# Nanobody design against a Duganella BPSL0067 family protein

The target, a BPSL0067 family protein from Duganella: MEYRYKGSLAALENAAPVGDGGSVALVCHYAGAPATAVWRPGPRVLDALRVWPGTAIATFAAPTAGYTPMQGQCAALFLAAGPPDAEGRPSYIVILEQAPQQRIQPRIVRRYTPQQVKGLRLADCDNAEAYYLIR

The starting nanobody, numbered sequentially rather than by an antibody scheme: QVQLVESGGGLVQAGGSLRLSCAASGSTFGKYNFGWYRQAPGKERELVAAILPKFRFTYYADSVKGRFTISRDNAKNTVYLQMNSLKPEDTAVYYCAAVNVDTGASYWGQGTQVTVSS

Folding the sequences together gives this model.
Amino acid sequence: MEYRYKGSLAALENAAPVGDGGSVALVCHYAGAPATAVWRPGPRVLDALRVWPGTAIATFAAPTAGYTPMQGQCAALFLAAGPPDAEGRPSYIVILEQAPQQRIQPRIVRRYTPQQVKGLRLADCDNAEAYYLIR
Amino acid sequence: QVQLVESGGGLVQAGGSLRLSCAASGSTFGKYNFGWYRQAPGKERELVAAILPKFRFTYYADSVKGRFTISRDNAKNTVYLQMNSLKPEDTAVYYCAAVNVDTGASYWGQGTQVTVSS
């Protein structure tokens, strides 16, 4: 089962954060996602046939891992994908996110290779490859 | 369906400026997210700038922030990339791309060459 906010995503831009202002609170409040303890990764966002705007997504360290609510991991609402590369995979994704004491806002998340992730010390939240649909 | 035609490329000296245009023809211009990409010889195509019509949101790659500006003119169905303070490393073929926000369908232009001499 996929969790999805079906209201106006544009109306959420620049809205005050909900709950504790963390990324999990955003998807629980708007998309009806359950507590993180029961989250499991669905399809990888970049490999999914279709991700509808408003779908709750989150980072998972591996496709078989549960969600770990720690620094560098996050949840968000999916907004859009960039055009596909030669292999048919989106070149980037756009997410709607919140953080404590910040307004809800969109962000582009690019793809990075494992070498780039290691070399730049990127968090999972900074890498489109790390996002999955929440199940 | 949308057809995209880039123009405005050419040869320019370092420090100069160019404005690229991406004319969109076909159905609703407002249903598309637009982006400018570039591909230098021997490198992968990279996202340079993007503009999303449903949000007051633009994106720029770090290498072009402060020098390039993406904009759109709804009356002319055209997306622009104003490129200032050009550097030799900006030399590439520049492509316009559109993604339908409702269907996810994507479209690419044929590209326009930008060459920045030192």

All structures and binding outcomes here are predictions from modeled complexes, not measurements.

## 1. Arginine 56 to threonine

The binder's Arg56, in CDR2, only grazes target Glu13. Relative to the starting design, threonine is predicted to favor complex formation strongly.

Thr56 hydrogen bonds to Glu13 through both backbone and side chain. Binder Phe57 adds a backbone bond to the same glutamate, and binder Phe55 reaches target Pro106. A short hydroxyl-bearing residue probably lets the loop settle around the carboxylate. This variant becomes the running best.

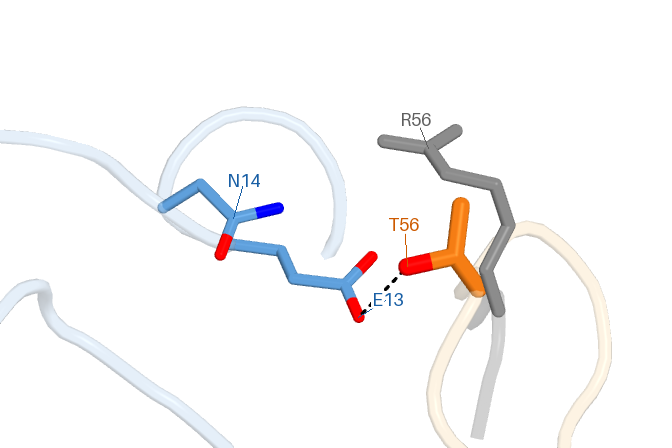
Arginine 56 to threonine beside target Glu13 and Asn14, with the old side chain gray, the new one orange and target residues blue. Throughout, dashed lines are the polar contacts of just the one model drawn; the text counts only contacts that most of the models share.

## 2. Tyrosine 59 to arginine

The binder's Tyr59, in CDR2, rests against target Ile108. Predicted binding with arginine worsens sharply.

The variant has no reliable modeled pose, so its contacts are unknown. A flexible, charged chain is plausibly a poor cover for isoleucine compared with an aromatic ring. Tyr59 stays.

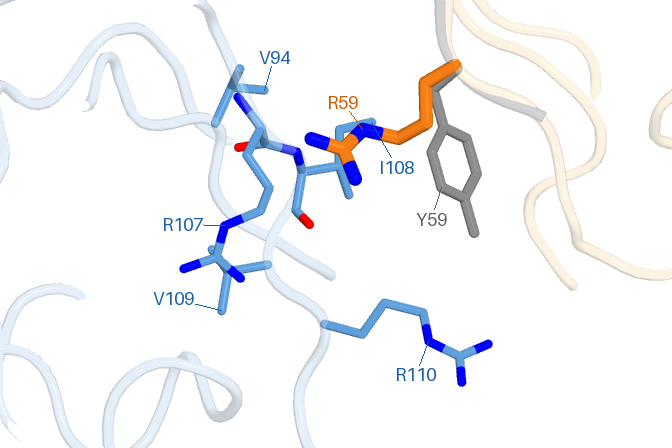
Tyrosine 59 to arginine, overlaid on the earlier pose near target Val94, Ile108 and Arg110.

## 3. Threonine 56 to serine

The binder's Thr56 hydrogen bonds to target Glu13. Relative to the running best, serine greatly weakens the modeled association.

Ser56 makes the same bonds, but binder Phe55 loses target Pro106, and binder Val101 loses a backbone bond to target Arg50. The hydroxyl alone seems insufficient, and threonine's branching methyl may hold the loop in shape. Thr56 is retained.

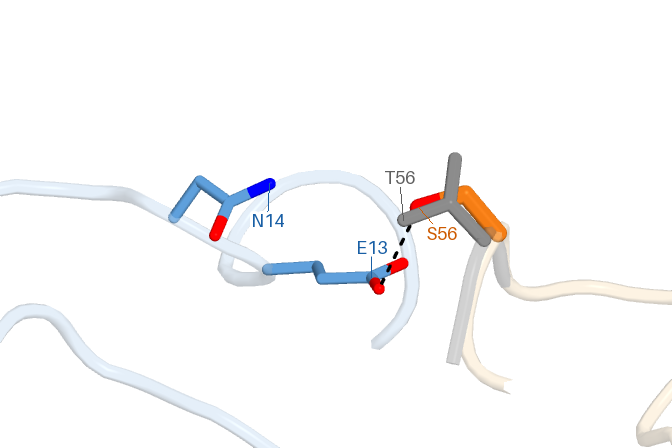
Threonine 56 to serine beside target Glu13 and Asn14.

## 4. Aspartate 102 to glutamine

The binder's Asp102, in CDR3, makes a backbone hydrogen bond to target Arg50. In silico, the glutamine variant's affinity is on par with the running best.

Gln102 merely brushes target Arg50 and Trp52, and binder Val101 also loses its bond to Arg50. Neither these bonds nor the negative charge appears essential. The mutation is not carried forward.

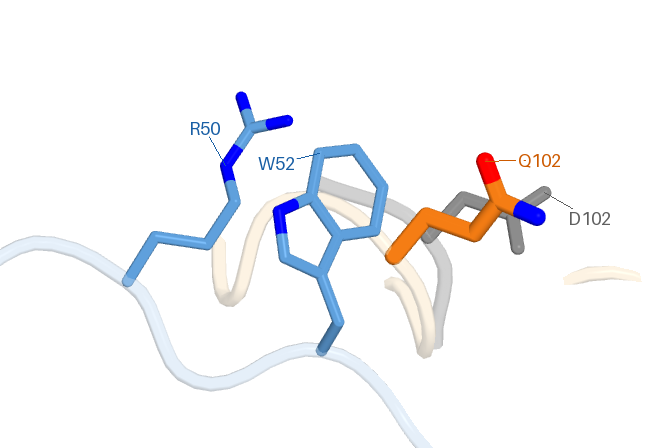
Aspartate 102 to glutamine near target Arg50 and Trp52.

## 5. Phenylalanine 55 to tyrosine

The binder's Phe55, in CDR2, nestles among target Leu9, Ala10, Glu13, Leu79 and Pro106. Swap in tyrosine and the nanobody ends up a much weaker binder in the model.

Tyr55 keeps Leu9, Ala10 and Leu79 but loses Glu13 and Pro106, while binder Ser106 picks up target Pro84. This mostly nonpolar pocket probably has neither room nor a partner for the added hydroxyl. Phe55 stays.

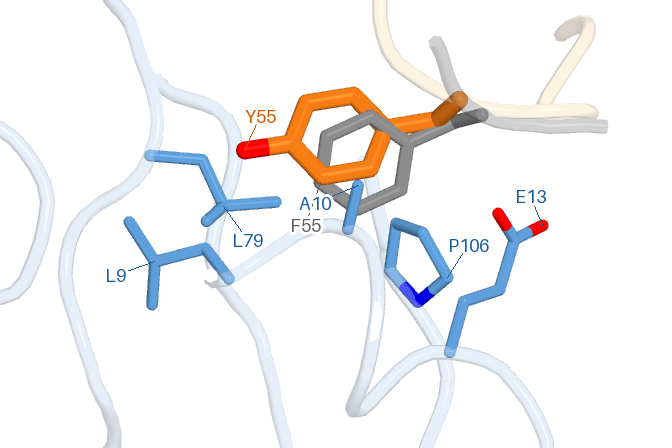
Phenylalanine 55 to tyrosine among target Leu9, Ala10, Glu13, Leu79 and Pro106.

## 6. Lysine 54 to arginine

The binder's Lys54, in CDR2, lightly touches target Ala10 and Glu13. Relative to the running best, arginine seems to disfavor the modeled complex heavily.

Arg54 skims only Ala10, and binder Val101 loses its bond to target Arg50, a loss that is harmless in step 4. These contacts do not explain so large a drop. Lys54 is retained.

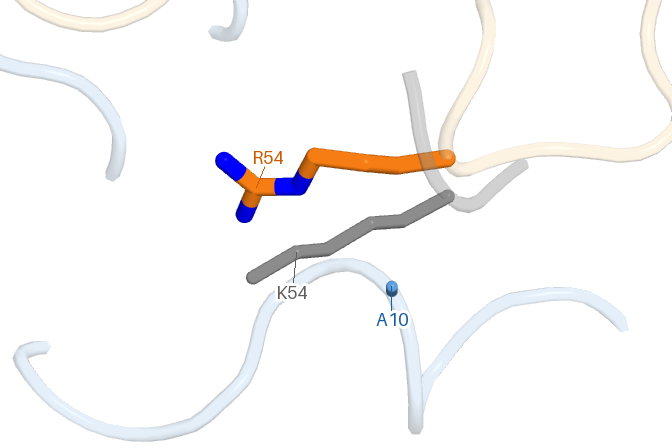
Lysine 54 to arginine near target Ala10.

## 7. Phenylalanine 57 to tyrosine

The binder's Phe57, in CDR2, lies against target Pro106 and Ile108, and its backbone bonds to target Glu13. Predicted binding with tyrosine holds.

Tyr57 keeps Glu13 and Pro106, meets target Arg107, and trades nonpolar contact with Ile108 for a hydrogen bond to that residue's backbone. The gains and losses may simply cancel. The running best is unchanged.

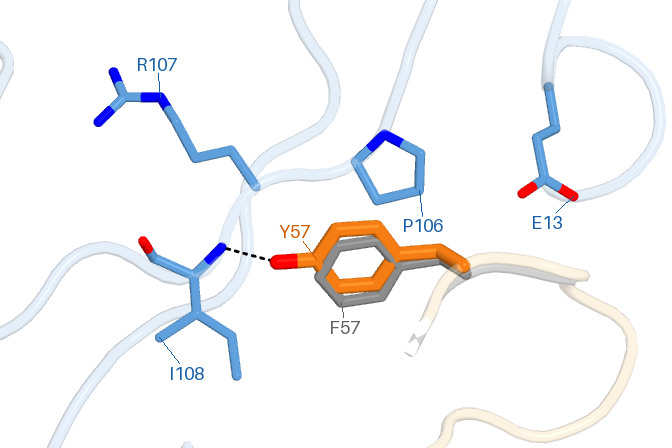
Phenylalanine 57 to tyrosine with target Glu13, Pro106, Arg107 and Ile108.

## 8. Glycine 104 to histidine

The binder's Gly104, in CDR3, makes only glancing contact with target Arg50. Relative to the running best, histidine strengthens the predicted association.

His104 hydrogen bonds to the backbone of target Val51 and fits against target Val51, Phe78 and Ala81. Binder Asp102 now meets target Trp52, although binder Val101 loses its Arg50 bond. The new side chain likely fills space that glycine leaves empty while satisfying a backbone polar group. This variant is the new running best.

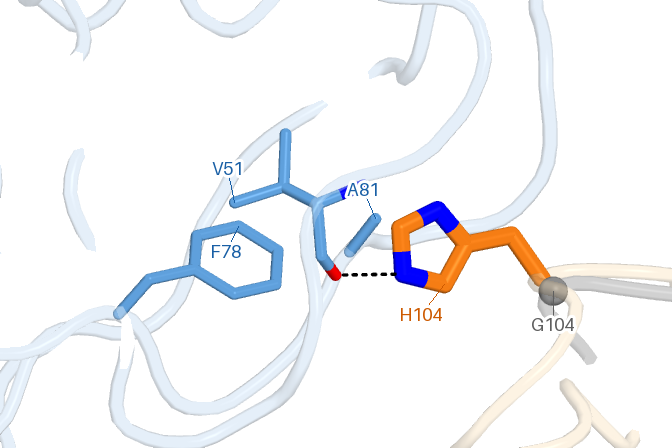
Glycine 104 to histidine with target Val51, Phe78 and Ala81.

## 9. Aspartate 102 to leucine

The binder's Asp102 now leans on target Trp52. In silico, the leucine variant's affinity matches the running best.

Leu102 touches both Trp52 and target Pro53. The extra nonpolar contact brings no evident benefit, perhaps because this position lies at the rim of the interface. Asp102 stays.

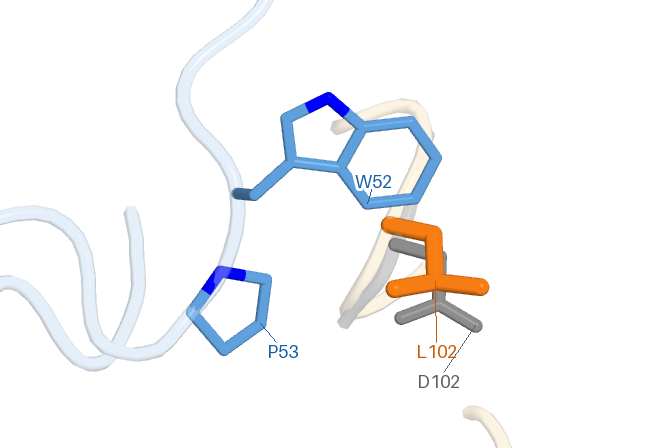
Aspartate 102 to leucine beside target Trp52 and Pro53.

## 10. Lysine 54 to glycine

The binder's Lys54 just brushes target Ala10. Swap in glycine and the nanobody is expected to bind much like the running best.

Gly54 keeps that faint contact, so the lysine side chain apparently contributes little. Arginine's penalty in step 6 may therefore come from its bulky head group getting in the way, though the contacts do not show this. Lys54 remains.

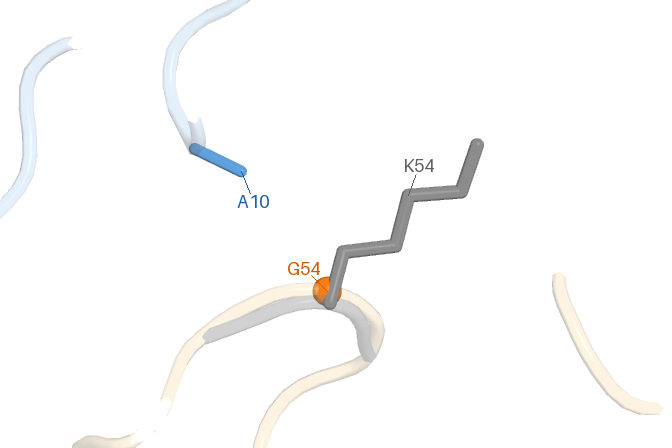
Lysine 54 to glycine near target Ala10.

## 11. Phenylalanine 55 to proline

The binder's Phe55 occupies the pocket formed by target Leu9, Ala10, Glu13, Leu79 and Pro106. Relative to the running best, proline is predicted to disfavor complex formation severely.

Pro55 finds no consistent partner, and binder Thr56 and Phe57 lose their hydrogen bonds to Glu13. In the shifted pose, binder Tyr37 meets target Ser91 and binder Ala50 meets target Tyr92. Proline probably both empties the pocket and distorts the loop backbone. Phe55 is retained.

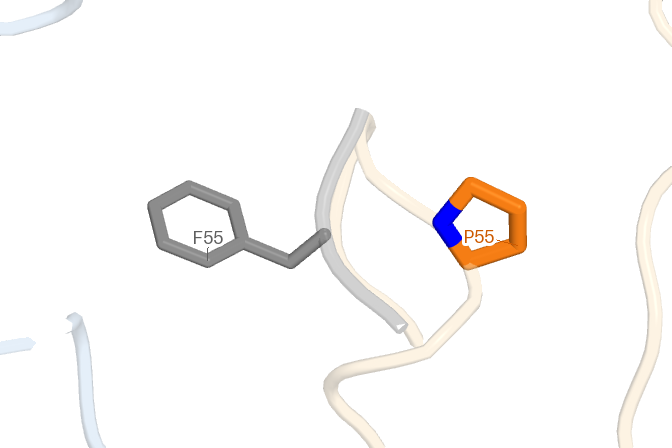
Phenylalanine 55 to proline, with the earlier binder overlaid on the new pose and no target residue near enough to draw.

## 12. Histidine 104 to glutamine

The binder's His104 bonds to the backbone of target Val51 and contacts target Val51, Phe78 and Ala81. Modeled binding with glutamine holds.

Gln104 keeps the hydrogen bond and Ala81, but gives up close packing with Val51 and Phe78, and binder Asp102 loses target Trp52. This suggests that reaching the backbone with a polar group matters more than having a ring. His104 stays.

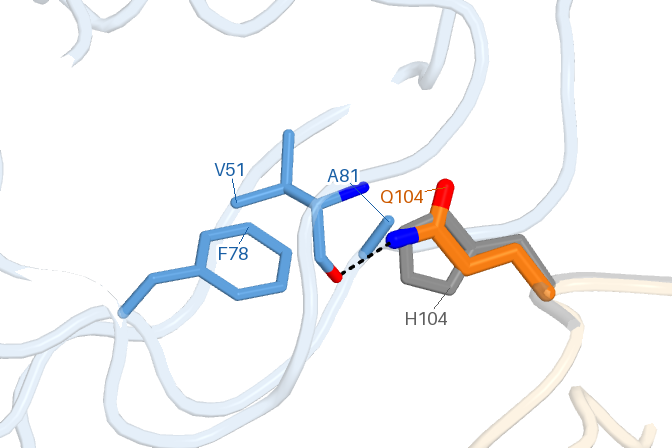
Histidine 104 to glutamine with target Val51, Phe78 and Ala81.

## 13. Leucine 52 to tyrosine

The binder's Leu52, in CDR2, sits loosely by target Leu79, Ala80 and Val94. Relative to the running best, tyrosine weakens the computed association.

Tyr52 presses against Ala80 and Val94 and hydrogen bonds to target Tyr92, but binder Phe55 loses target Pro106. The larger ring may win its contacts by nudging Phe55 out of position. Leu52 is kept.

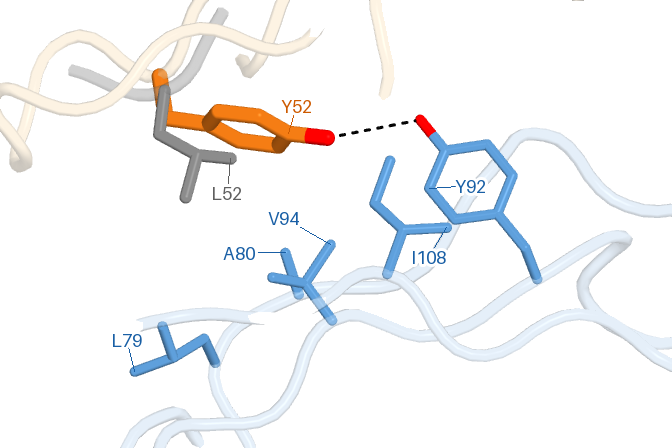
Leucine 52 to tyrosine among target Leu79, Ala80, Tyr92, Val94 and Ile108.

## 14. Phenylalanine 57 to tryptophan

The binder's Phe57 covers target Pro106 and Ile108, with its backbone bonded to target Glu13. In silico, the tryptophan variant's affinity improves over the running best.

Trp57 preserves all of this, extends to target Val94 and hydrogen bonds to the backbone of Pro106. Unlike tyrosine, the indole adds a polar bond without giving up packing against Ile108, which likely explains the gain. This variant becomes the running best.

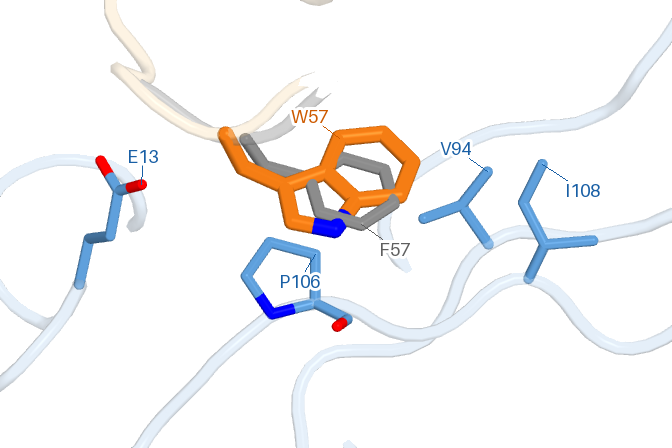
Phenylalanine 57 to tryptophan with target Glu13, Val94, Pro106 and Ile108.

## 15. Aspartate 102 to leucine

With Trp57 in place, the binder's Asp102 still rests against target Trp52. Swap in leucine and the nanobody is predicted to bind about as well as the running best.

As in step 9, Leu102 adds target Pro53 to no clear effect, consistent with a tolerant position. Asp102 stays.

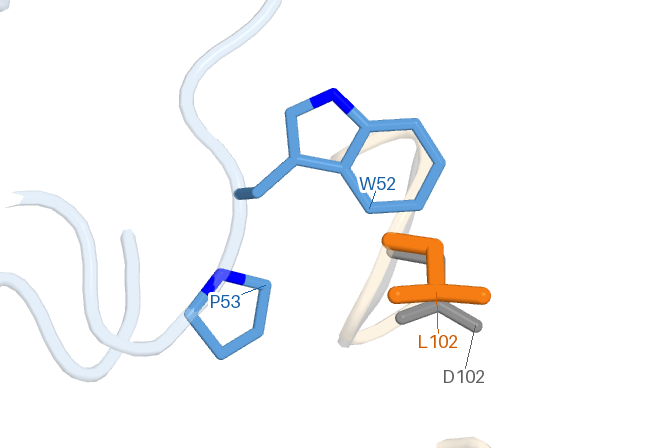
Aspartate 102 to leucine next to target Trp52 and Pro53.

## The final design

The best design combines arginine 56 to threonine, glycine 104 to histidine and phenylalanine 57 to tryptophan. It has a confidently modeled interface and is predicted to bind far better than the start.

Its sequence: QVQLVESGGGLVQAGGSLRLSCAASGSTFGKYNFGWYRQAPGKERELVAAILPKFTWTYYADSVKGRFTISRDNAKNTVYLQMNSLKPEDTAVYYCAAVNVDTHASYWGQGTQVTVSS

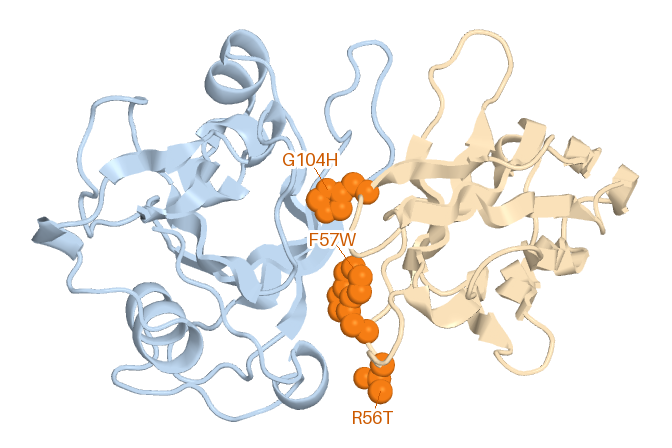
The final complex, with the target pale blue, the binder pale orange and side chains that differ from the start as orange spheres.

## What this target wants

The predictions favor a precisely fitted CDR2. That means phenylalanine at binder position 55 for the pocket between target Leu9, Leu79 and Pro106, threonine at 56 for target Glu13, and tryptophan at 57 across target Val94, Pro106 and Ile108. They also favor keeping binder Tyr59, which in the final model covers Ile108 and hydrogen bonds to target Arg110.

In CDR3, they favor a polar side chain at 104, histidine or glutamine, that reaches the backbone of target Val51. Binder position 102 accepts aspartate, glutamine or leucine. Binder Tyr37, Val99, Ser106 and Trp108 surround target Pro83, and binder Leu47 meets target Tyr92, but these positions are untested.

The models argue against tyrosine at binder position 52, arginine at 54 or 59, tyrosine or proline at 55, and serine or arginine at 56. Even conservative CDR2 mutations can be costly, and added contacts do not help when binder Phe55 loses its fit against target Pro106.